Variants of a minibinder against a MerR-type protein

The starting design was a 74-residue minibinder that laid its first two helices against a largely helical surface of its target, an HTH merR-type domain-containing protein from Bacillales. All structures and binding outcomes here were computed, and none was measured.

Target sequence: MGNEKLYKIGELAKLADVSPRTIDYYTKLSLIEPERRSDTNYRLYSDETLHRLRRIETMKNEKYTLEEIKVNLQQWSKVTSDDSVTDKLTSLQLHLEQLMKEAKELSPLVQQLKPKQLKKLYHILTQPTAACIEALIVLLGKNPFS

Starting binder sequence: SRRATFRAGALLLRALIDYFEHLVKLPGDGDPREVRAFADLLREFAREIGKYVETEEERRELERLLRKLERIVQ

In silico complex, binder last:
Amino acid sequence: MGNEKLYKIGELAKLADVSPRTIDYYTKLSLIEPERRSDTNYRLYSDETLHRLRRIETMKNEKYTLEEIKVNLQQWSKVTSDDSVTDKLTSLQLHLEQLMKEAKELSPLVQQLKPKQLKKLYHILTQPTAACIEALIVLLGKNPFS
Amino acid sequence: SRRATFRAGALLLRALIDYFEHLVKLPGDGDPREVRAFADLLREFAREIGKYVETEEERRELERLLRKLERIVQ
Repeated sequence: MGNEKLYKIGELAKLADVSPRTIDYYTKLSLIEPERRSDTNYRLYSDETLHRLRRIETMKNEKYTLEEIKVNLQQWSKVTSDDSVTDKLTSLQLHLEQLMKEAKELSPLVQQLKPKQLKKLYHILTQPTAACIEALIVLLGKNPFS
Repeated sequence: SRRATFRAGALLLRALIDYFEHLVKLPGDGDPREVRAFADLLREFAREIGKYVETEEERRELERLLRKLERIVQ
């Protein structure tokens, strides 16, 4: 009862710092869905939708397309809806996917690079990722999903 | 939950291994020490994920990921 607050589109928009038009658009694209409709046929959204909307906005700020966002949300729906840990993991997953995309785009161009340039490129690509893996190891040692 | 932790970890480990595979396949000579260090980090990450395995299906999934990692580094 108390923790099952539902929001009208205007309330959700204010909480997520987006326009109601954006929420309507995401609903039409099935990126979010209302929990149910009110007695007067207005759409009502849950706290889970608020968290999902915040993740969508994070991914937009990282310049992902809406299709890429939709796929990402489908993958994470199988893991957890938990709070701040999910937000951090979502951010990390998006950075890894972007690195993979950039690495794939570099593959044909890299064949034109000289050995010294290739060494520098490998270092630039591996160091931030190694730091992320170290952070993940620490995070998992704390059992972040329990 | 432990199941949620395993699923998140396995998803991330798979993405990291795929990225590592792509990096190693780029032309030229990567620094062998950096390649070995990266693989060691992924092995450590996999060991941490292994602490959350609860089913035989999860164990087999992690073993498949580890086999892929070892094929990349030989």

The binder's first helix ran from target Trp76 and Val79, past Leu96 and Met100, to Val110 and Tyr122. Its second helix lay along the target stretch from His123 to Leu140. Each candidate was made from, and compared with, the best design so far, called the parent.

With valine introduced in place of Pro27, the predicted verdict for binding was improvement. At the end of the first helix, proline had rested on target Val110 and Gln111, whereas valine met Leu118 and Tyr122. A branched hydrocarbon plausibly suited these hydrophobic neighbors, and this candidate became the parent.

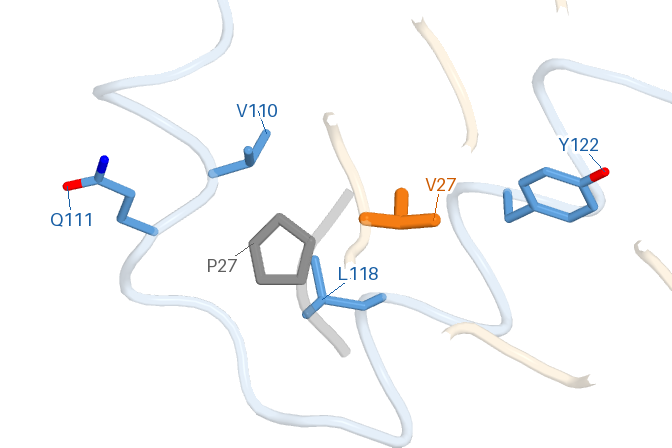
Valine (orange) in place of binder Pro27 (gray), with target Val110, Gln111, Leu118 and Tyr122 in blue. The close-ups each come from a single predicted structure, whose polar contacts are dashed; the discussion ignores those that don't recur across predictions.

Adding leucine in place of Phe45 made modelled binding essentially no different. From the second helix, leucine kept the ring's contacts with target Ile133, Leu136 and Ile137 but no longer reached Leu140. A smaller hydrophobic side chain apparently sufficed, though the parent kept phenylalanine.

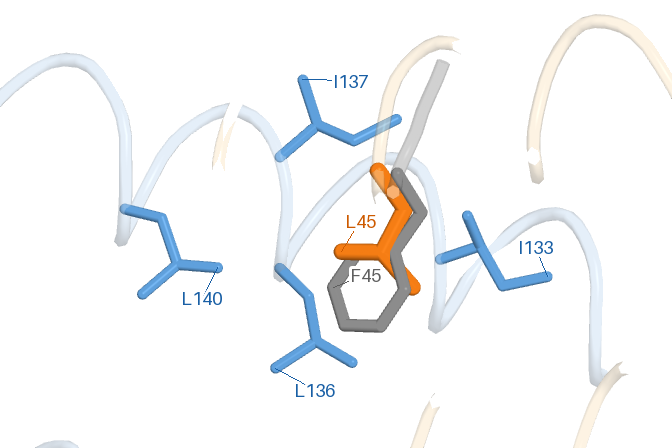
Leucine in place of binder Phe45, with target Ile133, Leu136, Ile137 and Leu140.

When introduced into the parent, tryptophan in place of Glu48 severely impaired predicted binding. This second-helix glutamate had lain against target Ile137 and Leu140. The candidate could not be placed reliably on the target, so crowding by the bulky ring was only a possible explanation.

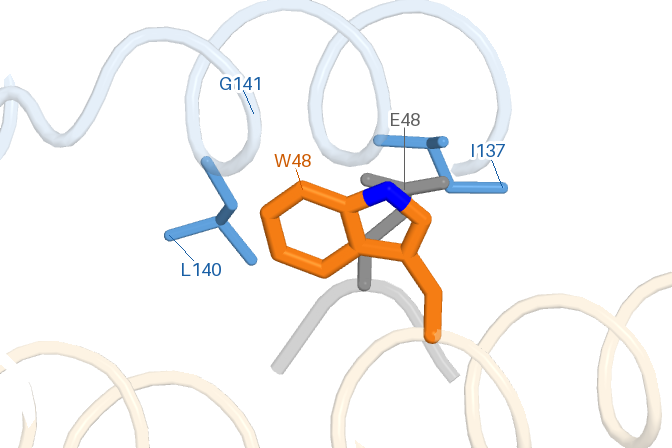
Tryptophan in place of binder Glu48, with target Ile137, Leu140 and Gly141.

In silico, leucine in place of Ile49 hardly altered affinity. Isoleucine, on the second helix, had only grazed target Leu140, and leucine found no consistent partner. The position seemed peripheral to the interface, and the mutation was not kept.

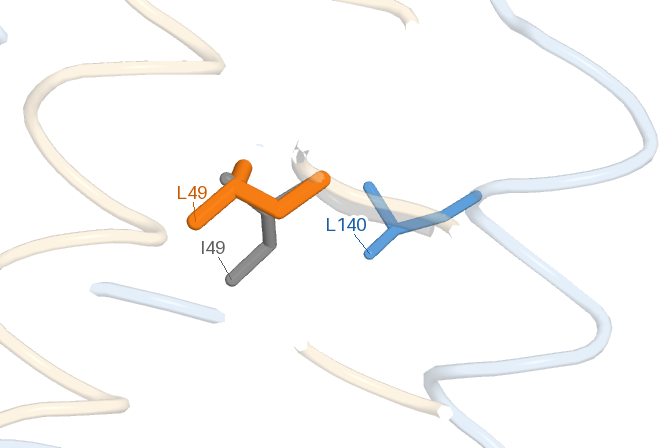
Leucine in place of binder Ile49, with target Leu140.

Lysine in place of Tyr19 was expected to lower affinity sharply. The tyrosine had extended from the first helix onto target Leu96 and Thr129, and with lysine no dependable arrangement of the complex emerged. A flexible, charged chain was probably a poor substitute for a ring on this largely nonpolar surface.

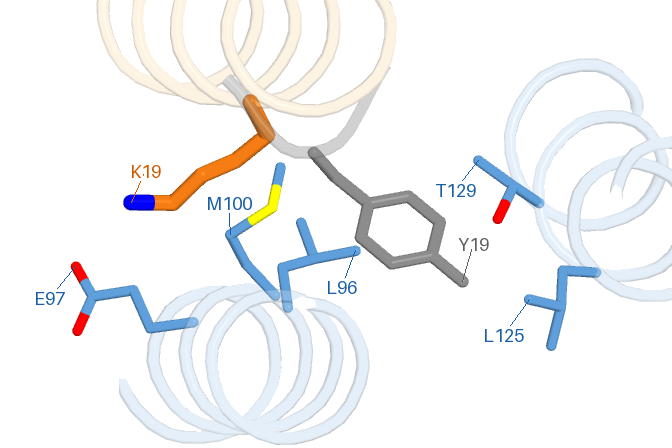
Lysine in place of binder Tyr19, with target Leu96, Glu97, Met100, Leu125 and Thr129.

Bearing phenylalanine in place of Leu16 and histidine in place of Phe38, the binder was predicted to bind more strongly. On the first helix, Phe16 retained leucine's contacts with target Leu96 and Ile133 and added Leu136. On the second, His38 stayed against target Thr126, gave up Thr129, Ala130 and Ile133, and hydrogen-bonded to Tyr122. Either fuller packing or the new polar contact could have helped, and both mutations passed into the new parent.

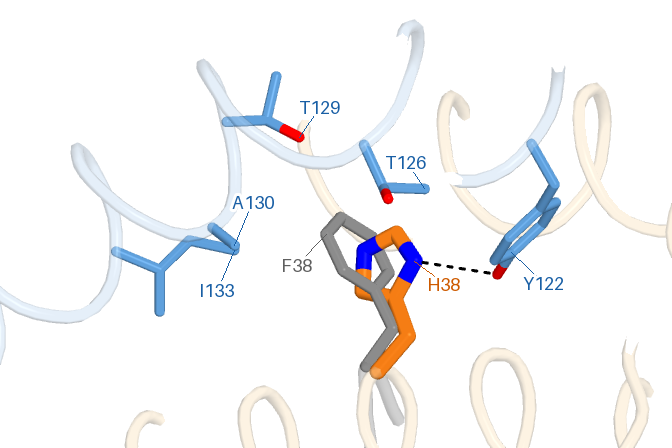
Histidine in place of binder Phe38, with target Tyr122, Thr126, Thr129, Ala130 and Ile133.

With phenylalanine in place of Leu11 and tyrosine in place of His22, the computed verdict was severe impairment. In the parent's first helix, Leu11 had touched target Gln75 and Trp76, and His22 had touched Met100 and Lys104. Both replacements added bulk, but without a trustworthy complex neither could be singled out.

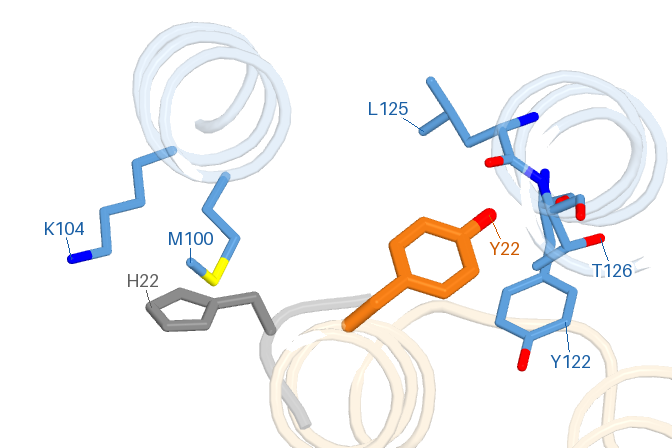
Tyrosine in place of binder His22, overlaid on the parent's pose, with target Met100, Lys104, Tyr122, Leu125 and Thr126.

Putting proline in place of Gly30 made modelled binding tighter. In the loop between the first two helices, glycine had merely brushed target Pro115, Leu118 and Lys119, while proline settled against Tyr122. Its ring may have both supplied nonpolar surface and stiffened the loop. This candidate became the parent.

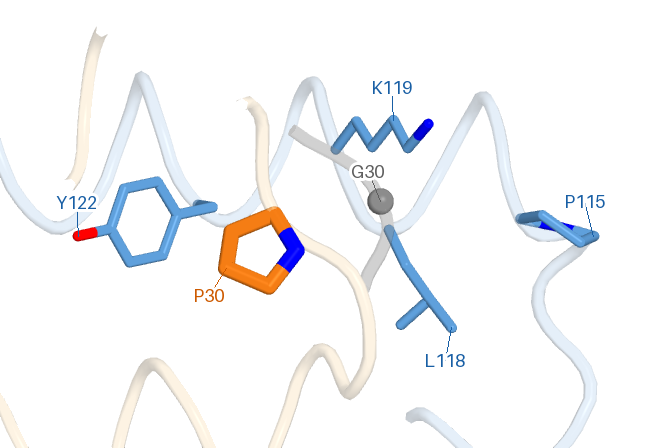
Proline in place of binder Gly30, with target Pro115, Leu118, Lys119 and Tyr122.

When introduced together, serine in place of Leu11 and phenylalanine in place of Tyr19 impaired predicted binding. Serine traded packing against target Gln75 and Trp76 for hydrogen bonds to Gln75 and Gln93. Phenylalanine preserved tyrosine's packing and added target Ala103 but, lacking a hydroxyl, lost the hydrogen bond to the Leu125 backbone. Either loss might have been responsible.

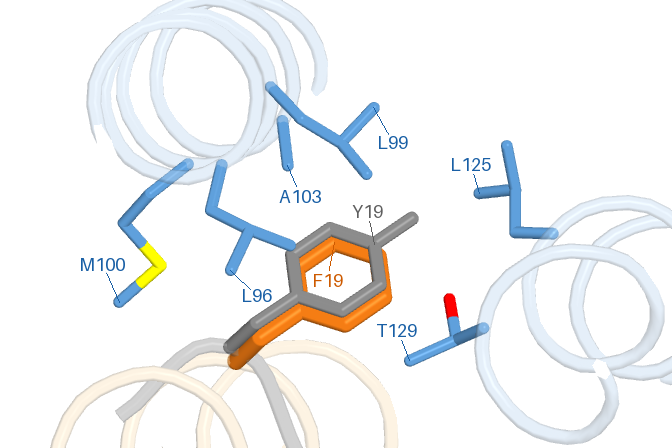
Phenylalanine in place of binder Tyr19, with target Leu99, Met100, Ala103, Leu125 and Thr129.

In silico, serine in place of Leu42 left affinity about where it was. The second-helix leucine had leaned on target Ile133, and serine made no lasting contact. Binder Leu12 now reached that isoleucine, perhaps compensating. The parent was retained.

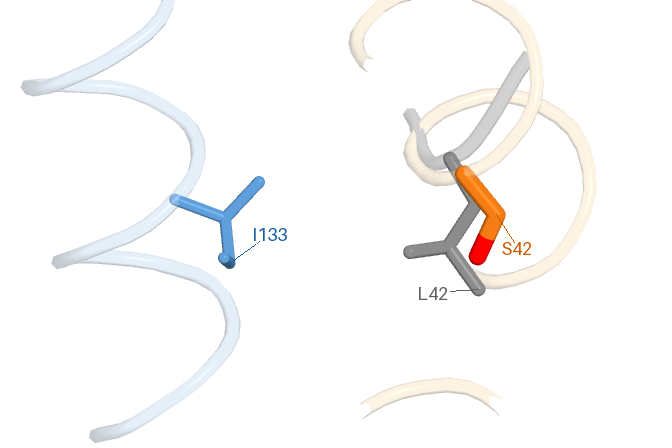
Serine in place of binder Leu42, with target Ile133.

Glycine in place of Leu41 was expected to lower affinity. Leucine had covered target Ala130 and Glu134, whereas glycine scarcely reached Ile133 and Ile137. Removing the side chain likely cost useful packing, and glycine's flexibility may also have loosened the second helix.

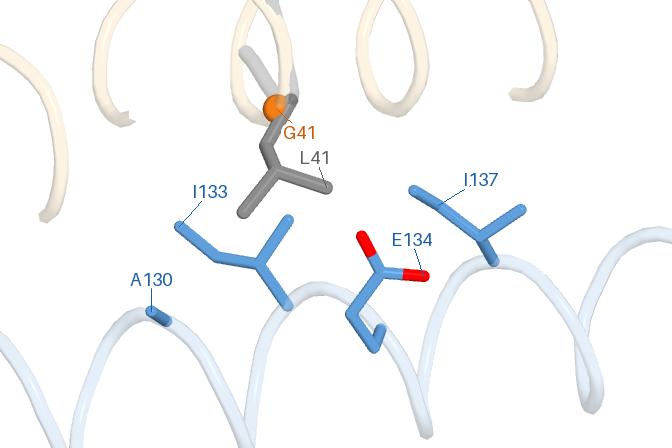
Glycine in place of binder Leu41, with target Ala130, Ile133, Glu134 and Ile137.

Bearing glutamine in place of Ala4 and tyrosine in place of Phe16, the binder was predicted to bind less strongly. Early in the first helix, glutamine firmed up a marginal contact with target Val79. Tyrosine hydrogen-bonded to target Thr129 but lost phenylalanine's contacts with Cys132, Ile133 and Leu136. A hydroxyl may have been unwelcome in that hydrophobic patch, although the mutations were not tested separately.

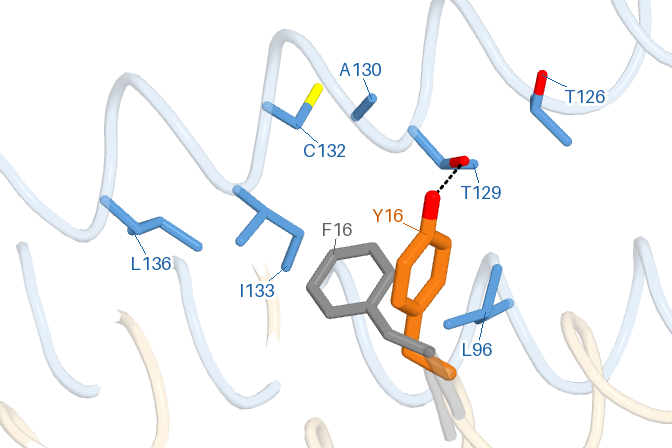
Tyrosine in place of binder Phe16, with target Leu96, Thr129, Cys132, Ile133 and Leu136.

With lysine introduced in place of Tyr19, now in the current parent, the predicted verdict was again severe impairment. This time lysine lay along target Leu99 and Met100 and hydrogen-bonded to Thr129. That apparently could not replace the ring's packing on Thr129 and tyrosine's bond to the target backbone at Leu125.

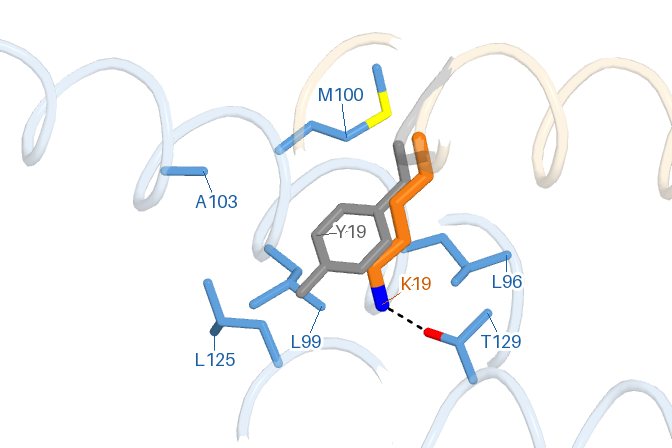
Lysine in place of binder Tyr19, with target Leu99, Met100, Leu125 and Thr129.

Adding leucine in place of Phe45 to this parent made computed binding no different to speak of. As before, target Leu140 dropped out of reach while Ile133, Leu136 and Ile137 stayed covered, suggesting that the ring's extra reach was dispensable. Phenylalanine remained in the parent.

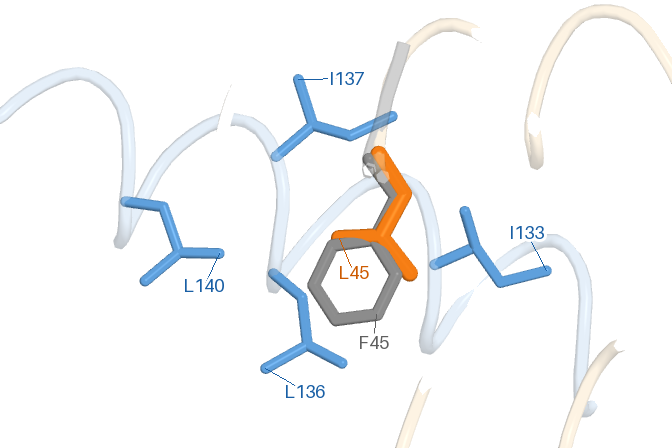
Leucine in place of binder Phe45, with target Ile133, Leu136, Ile137 and Leu140.

When introduced into the parent, histidine in place of Tyr19 impaired modelled binding. Histidine packed against target Leu96, Leu99 and Thr129 and hydrogen-bonded to the threonine, but lost Met100 and the bond to the Leu125 backbone. The penalty was milder than lysine's, consistent with a smaller ring doing part of tyrosine's job.

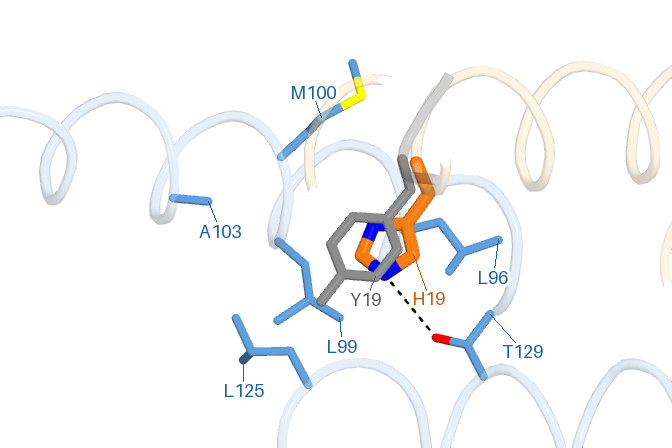
Histidine in place of binder Tyr19, with target Leu96, Leu99, Met100, Leu125 and Thr129.

In silico, glutamine in place of Asp29 did not appreciably alter affinity. The loop aspartate had formed a salt bridge with target Lys119, which neutral glutamine only skimmed. Charge pairs exposed to water often contribute little, as may have been the case here. The mutation was not carried forward.

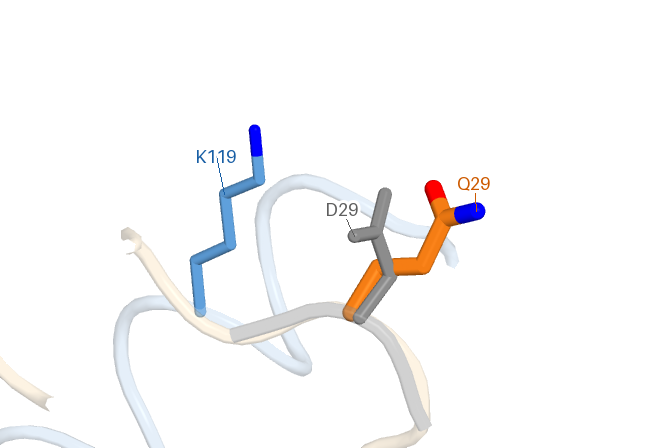
Glutamine in place of binder Asp29, with target Lys119.

Glutamate in place of Arg7, together with tyrosine in place of Leu12, was expected to lower affinity. On the first helix, arginine had rested on target Val79, while glutamate only brushed Gln75. Leucine had fitted against target Leu89, Leu92 and Gln93; tyrosine met Trp76, Gln93, Leu96 and Leu136 and hydrogen-bonded to the Leu89 backbone. New contacts thus did not guarantee a better design, and they did not reveal which mutation hurt.

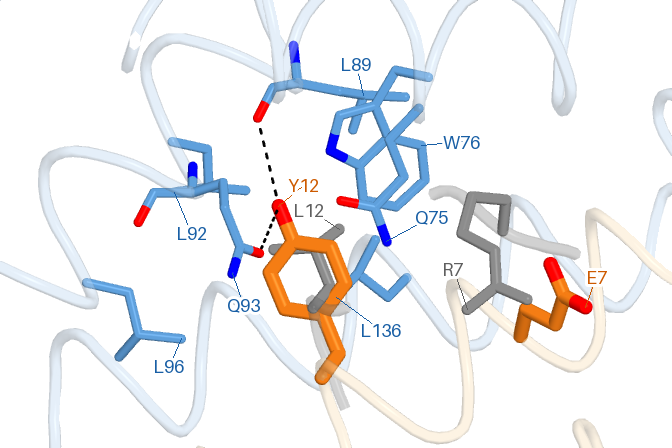
Tyrosine in place of binder Leu12 and glutamate in place of Arg7, with target Gln75, Trp76, Leu89, Leu92, Gln93, Leu96 and Leu136.

Bearing valine in place of Asp18, the binder was predicted to bind far less strongly. Valine packed against target Met100, which aspartate had hardly touched, so the local contacts did not explain the result. Earlier in the same helix, binder Arg7 lost target Val79, and binder Leu12 exchanged Leu92 and Gln93 for Trp76 and Leu136, hinting that the helix sat differently.

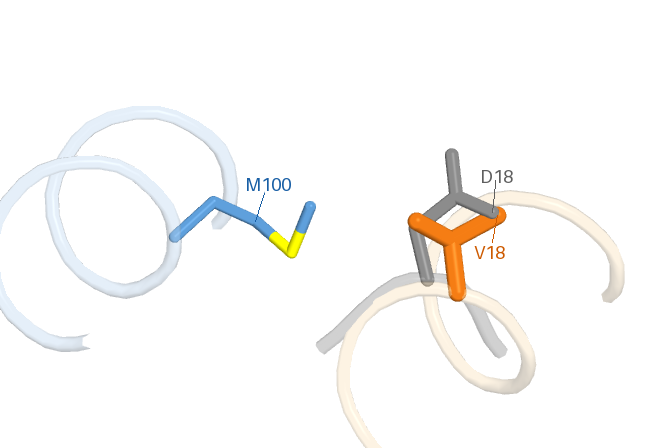
Valine in place of binder Asp18, with target Met100.

With valine introduced in place of Leu23, the computed verdict was improvement. Late in the first helix, valine touched the same target residues as leucine had, Tyr122, Leu125 and Thr126, while binder Tyr19 gained packing against Leu125. The shorter side chain may have let that ring settle closer, and the mutation was kept.

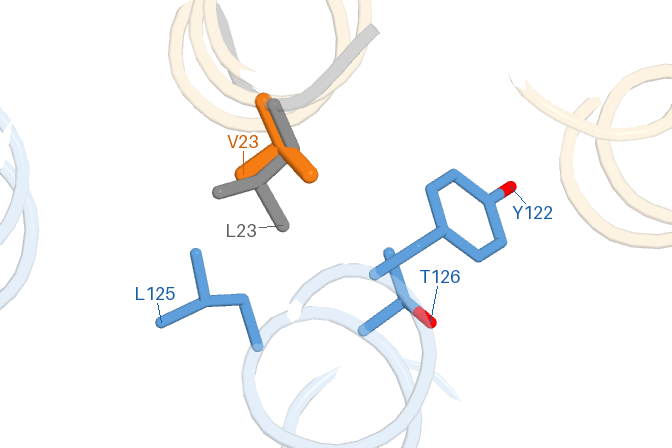
Valine in place of binder Leu23, with target Tyr122, Leu125 and Thr126.

That candidate was the best overall, ranking far above the starting design with a confidently predicted interface. It carried five mutations, giving Phe16, Val23, Val27, Pro30 and His38.

Final binder sequence: SRRATFRAGALLLRAFIDYFEHVVKLVGDPDPREVRAHADLLREFAREIGKYVETEEERRELERLLRKLERIVQ

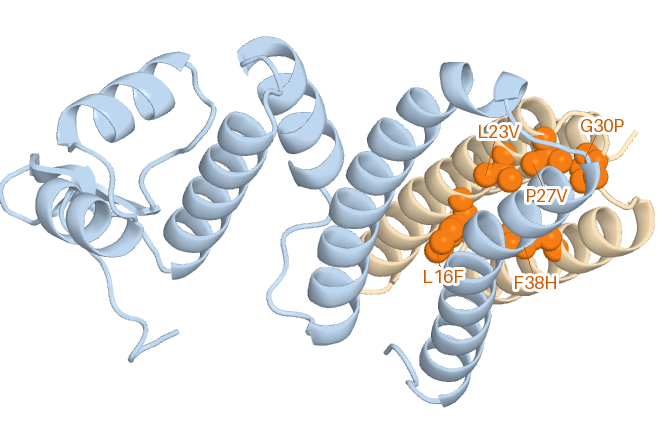
The final complex, with the target pale blue, the binder pale orange and the side chains that differ from the start as orange spheres.

The predictions favored a mostly hydrophobic interface with aromatic residues at the middle of the binder's first helix. Position 19 did best as tyrosine, with its ring against target Leu99, Met100 and Thr129 and a hydrogen bond to the Leu125 backbone. Binder Phe16 reached the patch around target Ile133 and Leu136, though its benefit was seen only together with His38. Around target Tyr122, compact nonpolar residues were preferred: valine at binder positions 23 and 27 and proline at 30.

On the binder's second helix, the predictions favored leucine over glycine at 41 and accepted either phenylalanine or leucine at 45. Positions 42 and 49, like loop position 29, tolerated the replacements tried. The binder mutations to avoid were lysine or histidine at 19, valine at 18, glycine at 41 and tryptophan at 48. Larger aromatics at 11, 12 and 22, serine at 11, tyrosine at 16, phenylalanine at 19, glutamine at 4 and glutamate at 7 also warranted caution, although each was tested only as part of a pair predicted to weaken binding.